A nanobody meets an elongation factor domain

The target is a translation elongation factor EFTu/EF1A C-terminal domain-containing protein from the Chryseobacterium group, possibly a single domain of it: MKQPSHFKALINYYSTEKGGLVSPISTGFRAAFQFPFELQTYIGVHIFEEEDLIFPGDSATLDIALINADSFLDKLYTGMDFEISDNSGIIANGIITNVYS

The starting binder is a 124-residue nanobody: EVQLVESGGGLVQPGGSLRLSCAASGFTFEESSMSWVRQAPGKGLEWVAVILGKGSPADYVDSVKGRFTISRDNAKKSLYLQMNSLRAEDTAVYYCARNEFMPFPGGYENSGVRGQGTLVTVSS

Here is the predicted structure of the unmutated complex.
């Protein structure tokens, strides 16, 4: 049984030469998400098929589970833009395409 | 300056089809993700579909999946929405919008940059 996700998004991962991902990522990858309504970032867990990889420069539709985000989940909506970052900077941008109850 | 101009709306019978167009200028269109959003009479804005700048990756609100197709022509700086199997609940003003992450102040709505819209009426 899969872990519950909070939303589905279409995400564009920046290439290595543009300062984005430096290696492929697999399901379970964790990074910081920033939404337009506040400065605080939230750790999001990438959830997709175990056999799949997402490479620098790829785009993908995948599920996200946010950690410690219960108090603001009702602010998420379809069509919302967001950014993803790691220790090196911004690695992706995305758009929420479905919000799970 | 950024301009988005929608066209192609009209009156159509249930089950019919329409193709909406959006002409864009004033920004690097091919680097921007683009969305269609709609506003039914007396309702708030509803996001309908998004397409990424470089390619074909797209996604849709569940209520239109299988009926609507978003597409773009980067050479013409144009965004399209093919709407098939239209239903009365699809009646709305349709806007094209540039997706852009803008961190605060105060939060900002993604559809803040959009055109004047084009009206689609689905009625017998």
């Amino acid at each position: 049984m899969k872990q519950p996700s909070h939303f589905k998004a279409l995400i564009n991962y920046y290439s290595t030469e543009k300062g984005g991902l430096v290696s492929p990522i697999s399901t379970g990858f964790r990074a910081a998400f920033q939404f337009p309504f506040e400065l605080q970032t939230y750790i999001g867990v990438h959830i997709f098929e175990e056999e799949d990889l997402i490479f620098p420069g790829d785009s993908a539709t995948l599920d996200i589970a946010l950690i410690n985000a219960d108090s603001f989940l009702d602010k998420l909506y379809t069509g919302m833009d967001f950014e993803i970052s790691d220790n090196s900077g911004i690695i992706a941008n995305g758009i929420i395409t479905n919000v799970y109850s | 300056e950024v301009q988005l101009v929608e066209s192609g709306g009209g009156l159509v019978q249930p089950g019919g089809s329409l193709r909406l167009s959006c002409a864009a200028s004033g920004f690097t269109f091919e680097e921007s993700s683009m969305s269609w959003v709609r506003q039914a009479p007396g309702k708030g804005l509803e996001w309908v579909a998004v397409i990424l700048g470089k390619g074909s990756p797209a996604d849709y609100v569940d209520s239109v999946k299988g009926r609507f197709t978003i597409s773009r022509d980067n050479a013409k700086k144009s965004l399209y929405l093919q709407m098939n199997s239209l239903r009365a609940e699809d009646t709305a003003v349709y806007y094209c919008a540039r997706n852009e992450f803008m961190p605060f102040p105060g939060g900002y709505e993604n559809s803040g940059v959009r055109g004047q819209g084009t009206l689609v009426t689905v009625s017998s």

The site spans several target strands and the loops around target Pro36 and Tyr77. The nanobody's framework Trp47 rests on target Thr78, Gly79 and Thr97. Its second binding loop, CDR2, meets target Lys8, Leu10 and Ile95, while its third, CDR3, reaches from target Asp81 to Leu39. Numbering runs sequentially along each chain, with no antibody scheme.

Every verdict on binding here is computed from a predicted structure, and nothing is measured. Each step makes substitutions in the current lead, the best nanobody so far.

What happens on changing valine 50 to isoleucine, glutamate 109 to tryptophan and asparagine 110 to valine? Val50 sits against target Ile95, and the other two graze target Tyr77. The modelled interface deteriorates sharply. No reliable binding pose emerges, so the cause stays open.

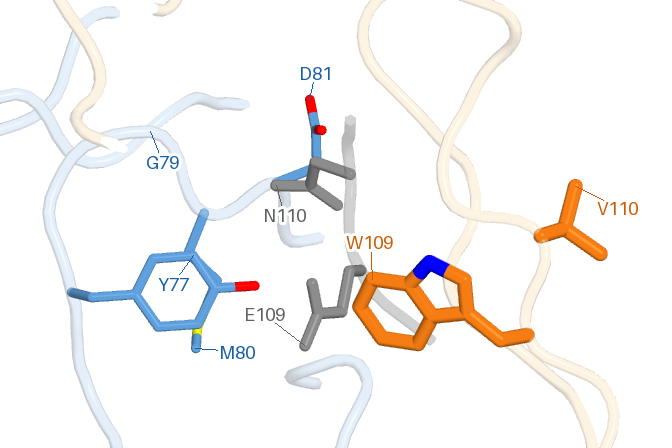
Glutamate 109 to tryptophan and asparagine 110 to valine near target Tyr77 and Asp81, with old side chains gray, new ones orange and target residues blue. These views use one predicted model apiece and draw its polar contacts as dashes; the text goes by what most predictions agree on, which may be fewer bonds.

What about asparagine 110 to arginine alone, at that light contact with target Tyr77? This variant is predicted to bind more weakly. Arg110 finds no lasting partner. Binder Phe104 gains target Phe37, but binder Asn99 and Phe101 stop packing against target Asp81, which may be the cost.

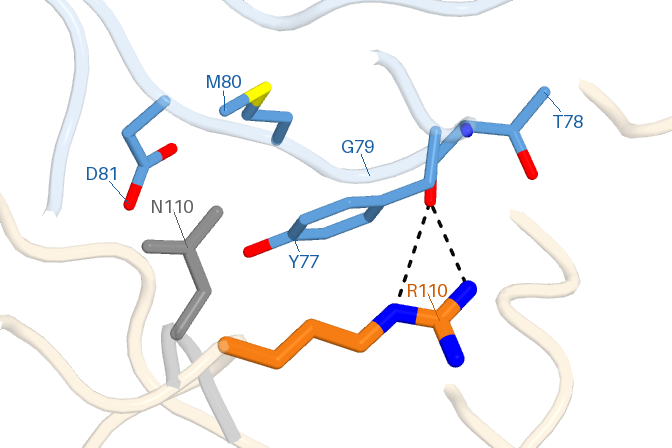
Asparagine 110 to arginine, beside target Tyr77 through Asp81.

How do proline 57 to alanine, phenylalanine 104 to proline and tyrosine 108 to glycine fare together? Pro57 lies on target Leu10 and Ser59, Phe104 meets target Leu39, and Tyr108 brushes target Tyr77. The modelled interaction gets much weaker. The nanobody cannot be placed with confidence, perhaps because the new proline and glycine reshape CDR3.

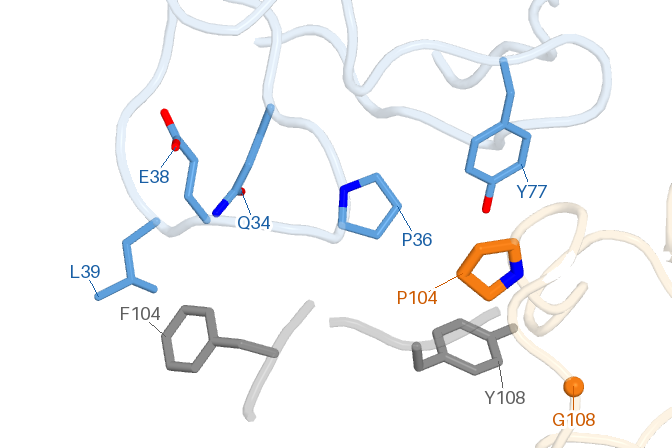
Phenylalanine 104 to proline and tyrosine 108 to glycine, with target Pro36, Leu39 and Tyr77.

What comes of pairing phenylalanine 104 to leucine with asparagine 110 to arginine? The old residues lean on target Leu39 and skim target Tyr77, respectively. The pair is expected to hurt. Arg110 forms a salt bridge with target Asp81, but Leu104 holds nothing steadily and binder Asn99 loses its packing on that aspartate. The new charge pair apparently does not compensate.

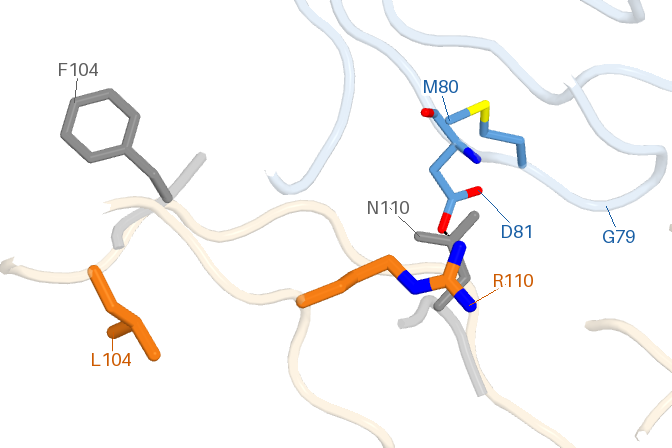
Asparagine 110 to arginine and phenylalanine 104 to leucine, with target Gly79, Met80 and Asp81.

And proline 103 to glutamine with glycine 107 to glutamate? Both old residues lightly touch target Pro36, and Gly107 also grazes target Phe37. The modelled interface deteriorates. Gln103 settles against target Phe37 and Glu107 has no steady partner, while binder Asn99 and Phe101 lose their packing on target Asp81, suggesting a shifted loop.

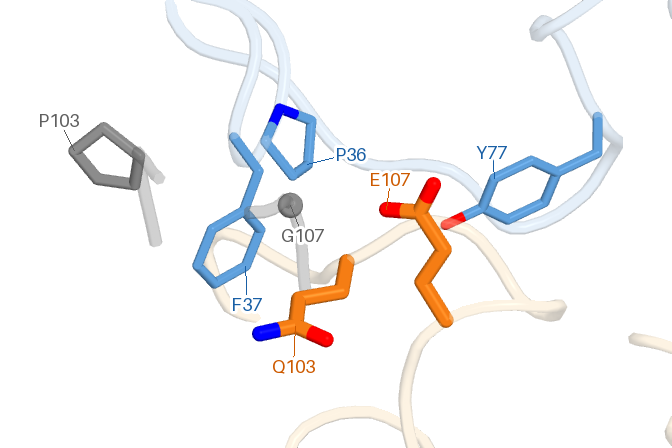
Proline 103 to glutamine and glycine 107 to glutamate, near target Pro36, Phe37 and Tyr77.

What does tyrosine 108 to phenylalanine do? It removes just a hydroxyl from a residue at the edge of target Tyr77. Predicted binding is weaker. Phe108 makes no stable contact, and binder Asn99 again loses its packing on target Asp81, so the effect may be indirect.

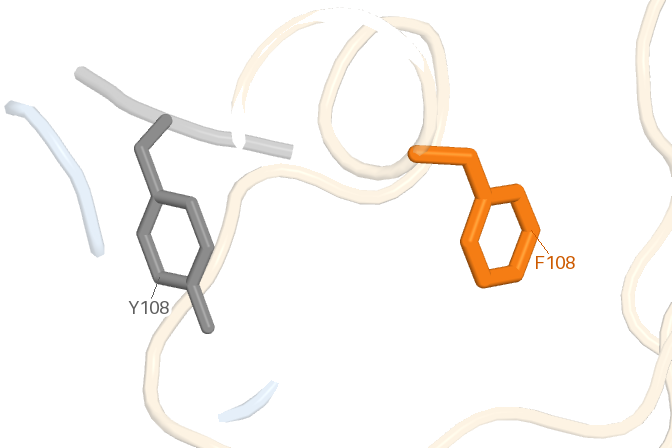
Tyrosine 108 to phenylalanine, with no target residue close enough to draw.

How about phenylalanine 101 to serine plus phenylalanine 104 to tyrosine? Phe101 nestles among target Gln34, Phe35, Pro36, Asp81, Phe82 and Glu83, while Phe104 touches target Leu39. The variant is predicted to bind far more weakly and has no dependable pose. Losing the broad ring at 101 is a plausible cause, though this step cannot separate the two substitutions.

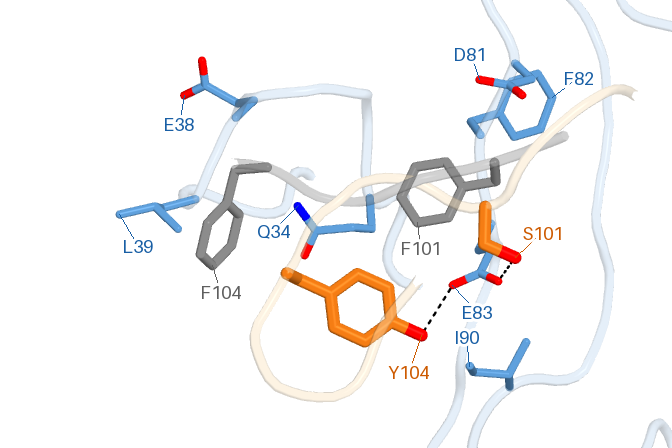
Phenylalanine 101 to serine and phenylalanine 104 to tyrosine, with target Gln34, Leu39 and Asp81 through Glu83.

What follows from proline 57 to leucine, aspartate 59 to glutamine and tyrosine 108 to tryptophan? Pro57 contacts target Leu10 and Ser59, and Tyr108 skims target Tyr77. Asp59 makes a salt bridge to target Lys8 and a hydrogen bond to target Thr97. The modelled interface deteriorates badly, leaving no trustworthy arrangement. Neutral glutamine cannot keep a salt bridge, which may be part of the reason.

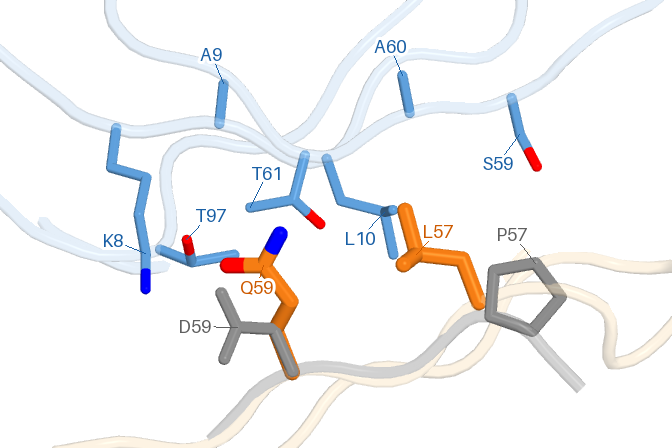
Aspartate 59 to glutamine and proline 57 to leucine, with target Lys8, Leu10, Ser59 and Thr97.

What if alanine 58 to threonine accompanies asparagine 110 to arginine? The old residues only just reach target Leu10 and Tyr77, respectively. The modelled interaction gets weaker. Thr58 stays as marginal as the alanine, Arg110 goes unpartnered, and binder Asn99 loses its packing on target Asp81, seemingly a loss with nothing to offset it.

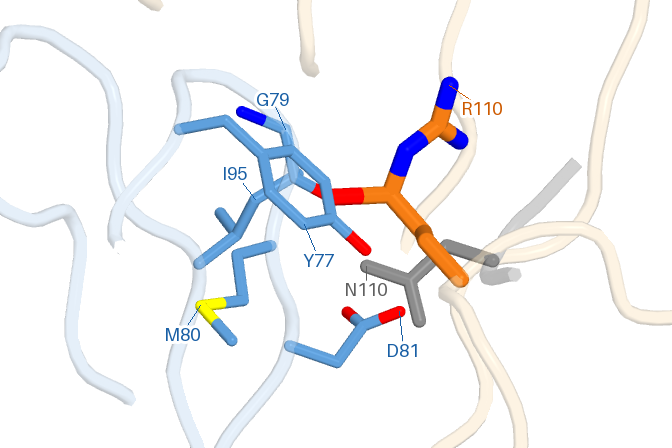
Asparagine 110 to arginine, with target Tyr77, Asp81 and Ile95.

How does the lead respond to leucine 52 to asparagine, phenylalanine 101 to lysine and tyrosine 108 to methionine? Leu52 covers target Leu10, Phe101 lies between target Pro36 and Glu83, and Tyr108 grazes target Tyr77. The set is expected to hurt greatly, and no convincing pose remains. Trading two hydrophobic contacts for polar or charged groups is a likely explanation.

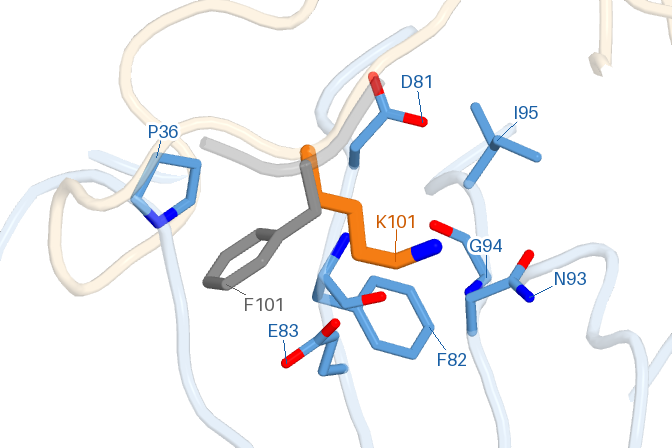
Phenylalanine 101 to lysine, with target Pro36, Asp81, Phe82 and Glu83.

Does lysine 54 to serine matter, given that Lys54 has no consistent target contact? The variant is predicted to bind more weakly. Ser54 has no partner either. Binder Pro105 gains target Phe37, but binder Asn99 loses both its hydrogen bond and its packing with target Asp81. The contacts do not explain how the effect travels from CDR2.

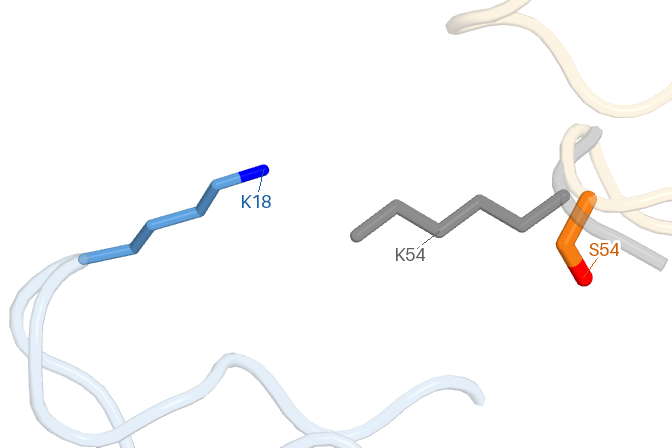
Lysine 54 to serine, with target Lys18.

What about asparagine 110 to aspartate, a similar shape with a negative charge, where the old residue brushes target Tyr77? The modelled interaction gets far weaker, and the pose becomes uncertain. Repulsion from nearby target Asp81 is a reasonable guess. The starting nanobody remains the current lead.

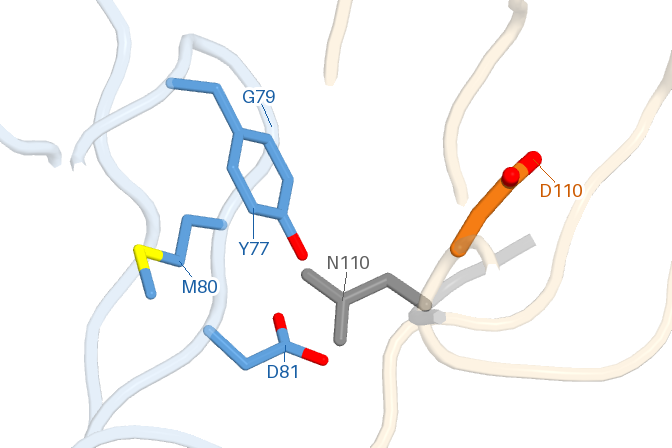
Asparagine 110 to aspartate, near target Tyr77 and Asp81.

What do asparagine 99 to histidine, tyrosine 108 to phenylalanine and asparagine 110 to arginine do together? Asn99 lies against target Asp81 and Ile95 and hydrogen bonds to the aspartate, while the other two skim target Tyr77. The modelled interface improves, and all three substitutions enter the current lead. His99 keeps the asparagine's contacts and adds target Gly79, whereas Phe108 and Arg110 hold nothing steadily. The larger ring may fill this spot better while still offering a hydrogen bond. Both companions are predicted to hurt on their own, but histidine is not tested alone, so the gain belongs to the combination.

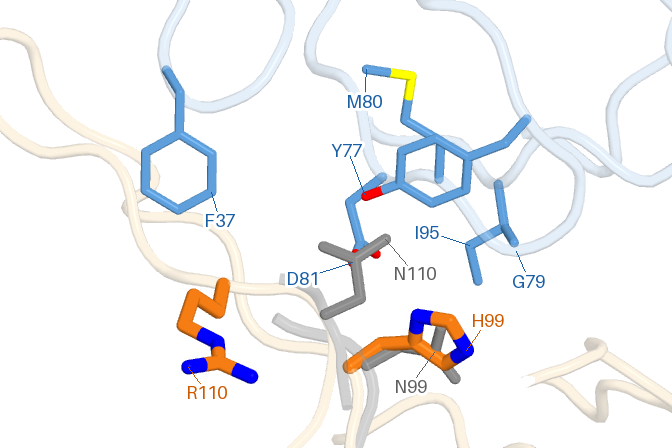
Asparagine 99 to histidine and asparagine 110 to arginine, with target Tyr77, Gly79, Asp81 and Ile95.

How do aspartate 59 to leucine, proline 103 to tyrosine and glutamate 109 to methionine affect this lead? Here Asp59 hydrogen bonds to target Thr97, and the others have no firm contact. Predicted binding is much weaker. Leu59 rests on target Leu10 and Thr97, Tyr103 reaches target Pro36, Glu38 and Leu39, and Met109 stays unengaged. Binder Lys65 also leaves the like charge of target Lys8. These apparent gains may not repay the lost hydrogen bond and the removal of two negative charges.

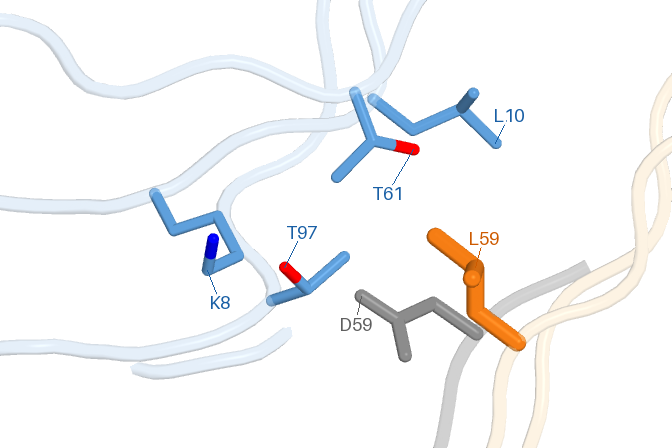
Aspartate 59 to leucine, with target Lys8, Leu10 and Thr97.

What about phenylalanine 101 to leucine, phenylalanine 108 to tryptophan and glycine 112 to tyrosine? Only Phe101 engages the target, at Gln34 through Pro36, Asp81 and Glu83. The modelled interface deteriorates. Leu101 merely grazes target Tyr14, Glu83 and Asn93, and Tyr112 finds no partner. Trp108 hydrogen bonds to target Tyr77 and meets target Gly79, which binder His99 loses. The tryptophan's gains probably cannot replace the broad contact at 101.

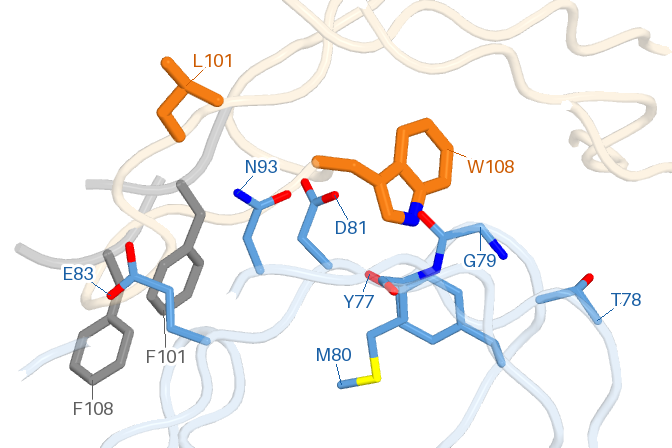
Phenylalanine 101 to leucine and phenylalanine 108 to tryptophan, with target Tyr77, Gly79, Glu83 and Asn93.

What does phenylalanine 101 to glutamate do alone, in that same patch between target Pro36 and Glu83? It is expected to hurt severely. Glu101 gives up the ring's contacts for a hydrogen bond to target Tyr14. Binder Met102 picks up target Glu83, and binder His99 loses target Gly79. This isolates position 101, where a carboxylate likely suffers both from lost packing and from repulsion by target Asp81 and Glu83.

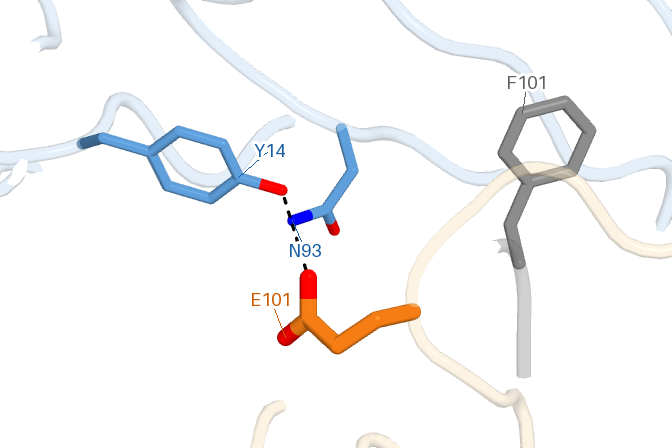
Phenylalanine 101 to glutamate, with target Tyr14 and Asn93.

What comes of serine 56 to aspartate with phenylalanine 108 to glutamate? Ser56 lightly touches target Ser59, and Phe108 has no steady partner. The variant is predicted to bind more tightly and becomes the current lead. Asp56 makes no lasting contact and Glu108 only brushes target Pro36, but binder Phe104 gains target Glu38 and binder Arg110 settles on target Tyr77. The benefit may come from how CDR3 sits.

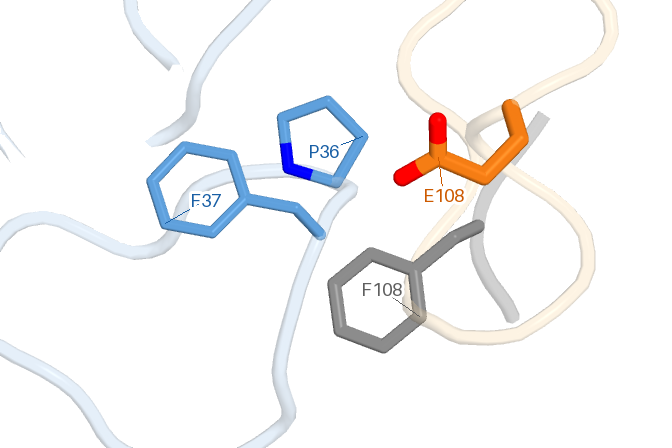
Phenylalanine 108 to glutamate, near target Pro36 and Phe37.

What happens with glutamate 108 to phenylalanine, undoing the substitution beside target Pro36 while keeping binder Asp56? The modelled interaction gets weaker, so Glu108 stays. Phe108 reaches target Gly79, but binder Phe104 loses a backbone hydrogen bond to target Pro36 and its packing on target Phe37 and Glu38. Glutamate thus contributes in this background, perhaps by staying in water and letting the loop lie against the target.

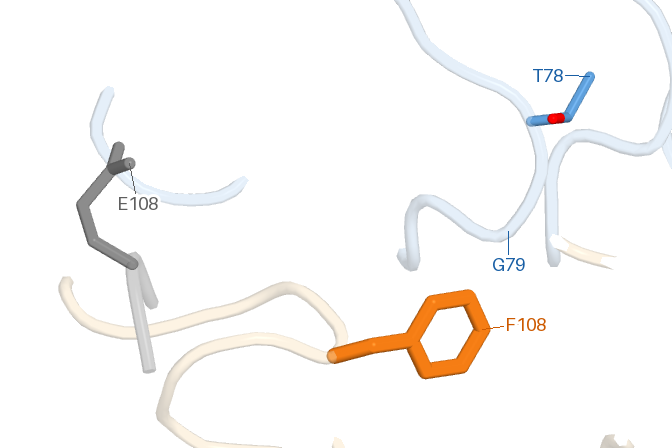
Glutamate 108 to phenylalanine, near target Thr78 and Gly79.

And proline 57 to alanine by itself, where the proline lies on target Leu10 and Ser59? The modelled interface improves, and the substitution is kept. Ala57 still touches target Leu10, and binder Asp56 now hydrogen bonds to target Ser59. Removing the proline ring may give its neighbour the room or freedom to get there. The same substitution appears in the third step, with different companions and a different lead, which shows how little a group's result can say about one member.

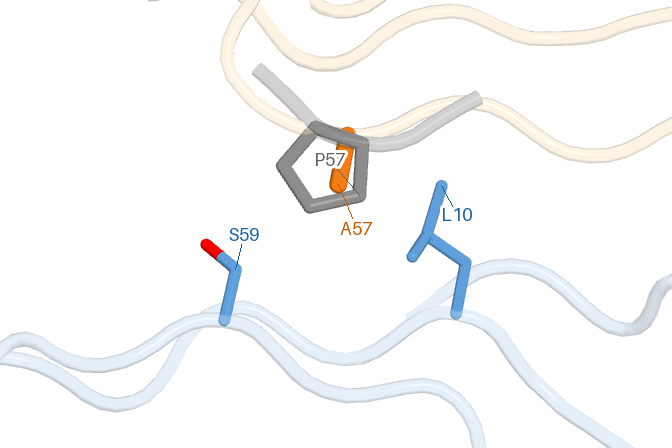
Proline 57 to alanine, with target Leu10 and Ser59.

This design is the best overall. It carries serine 56 to aspartate, proline 57 to alanine, asparagine 99 to histidine, tyrosine 108 to glutamate and asparagine 110 to arginine. Its interface is modelled with confidence, and it is predicted to bind far more tightly than the starting nanobody.

Its sequence is: EVQLVESGGGLVQPGGSLRLSCAASGFTFEESSMSWVRQAPGKGLEWVAVILGKGDAADYVDSVKGRFTISRDNAKKSLYLQMNSLRAEDTAVYYCARHEFMPFPGGEERSGVRGQGTLVTVSS

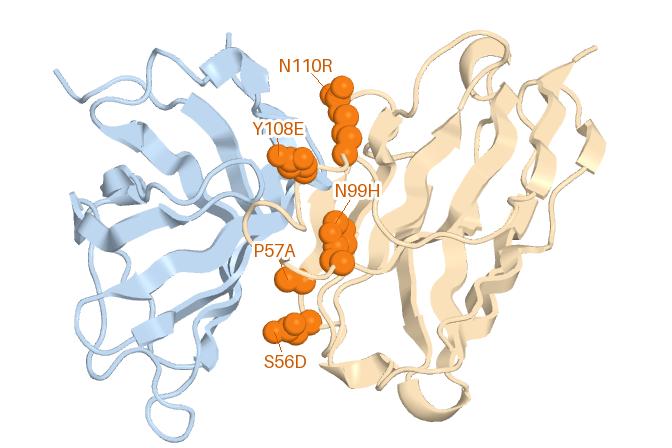
The whole final complex, with the target pale blue, the binder pale orange and side chains that differ from the start as orange spheres.

The predictions favor a binder with phenylalanine at 101, spanning the target's Pro36 loop and Asp81 strand. Beside it they favor a residue at 99 that both packs against and hydrogen bonds to target Asp81, as histidine does in the best design. Binder Phe104 lies along target Pro36 to Glu38, and glutamate at 108 supports that arrangement better than phenylalanine. Binder Arg110 ends up on target Tyr77, though it shows no predicted benefit alone.

Across the rest of the site, the favored design sets binder Trp47, Val50 and Leu52 against target Thr97, Ile95 and Leu10, respectively, although none is tested in isolation. It also has a small alanine at 57, an aspartate at 56 for target Ser59, and an aspartate at 59 for target Lys8 and Thr97.

The predictions argue against negative charge at binder positions 101 and 110, near target Asp81, and against substitutions that loosen the contact between position 99 and that aspartate. Every variant that replaces binder Asp59, Phe101 or Phe104 is expected to bind more weakly, even when it adds contacts elsewhere, though most of those variants carry other substitutions too.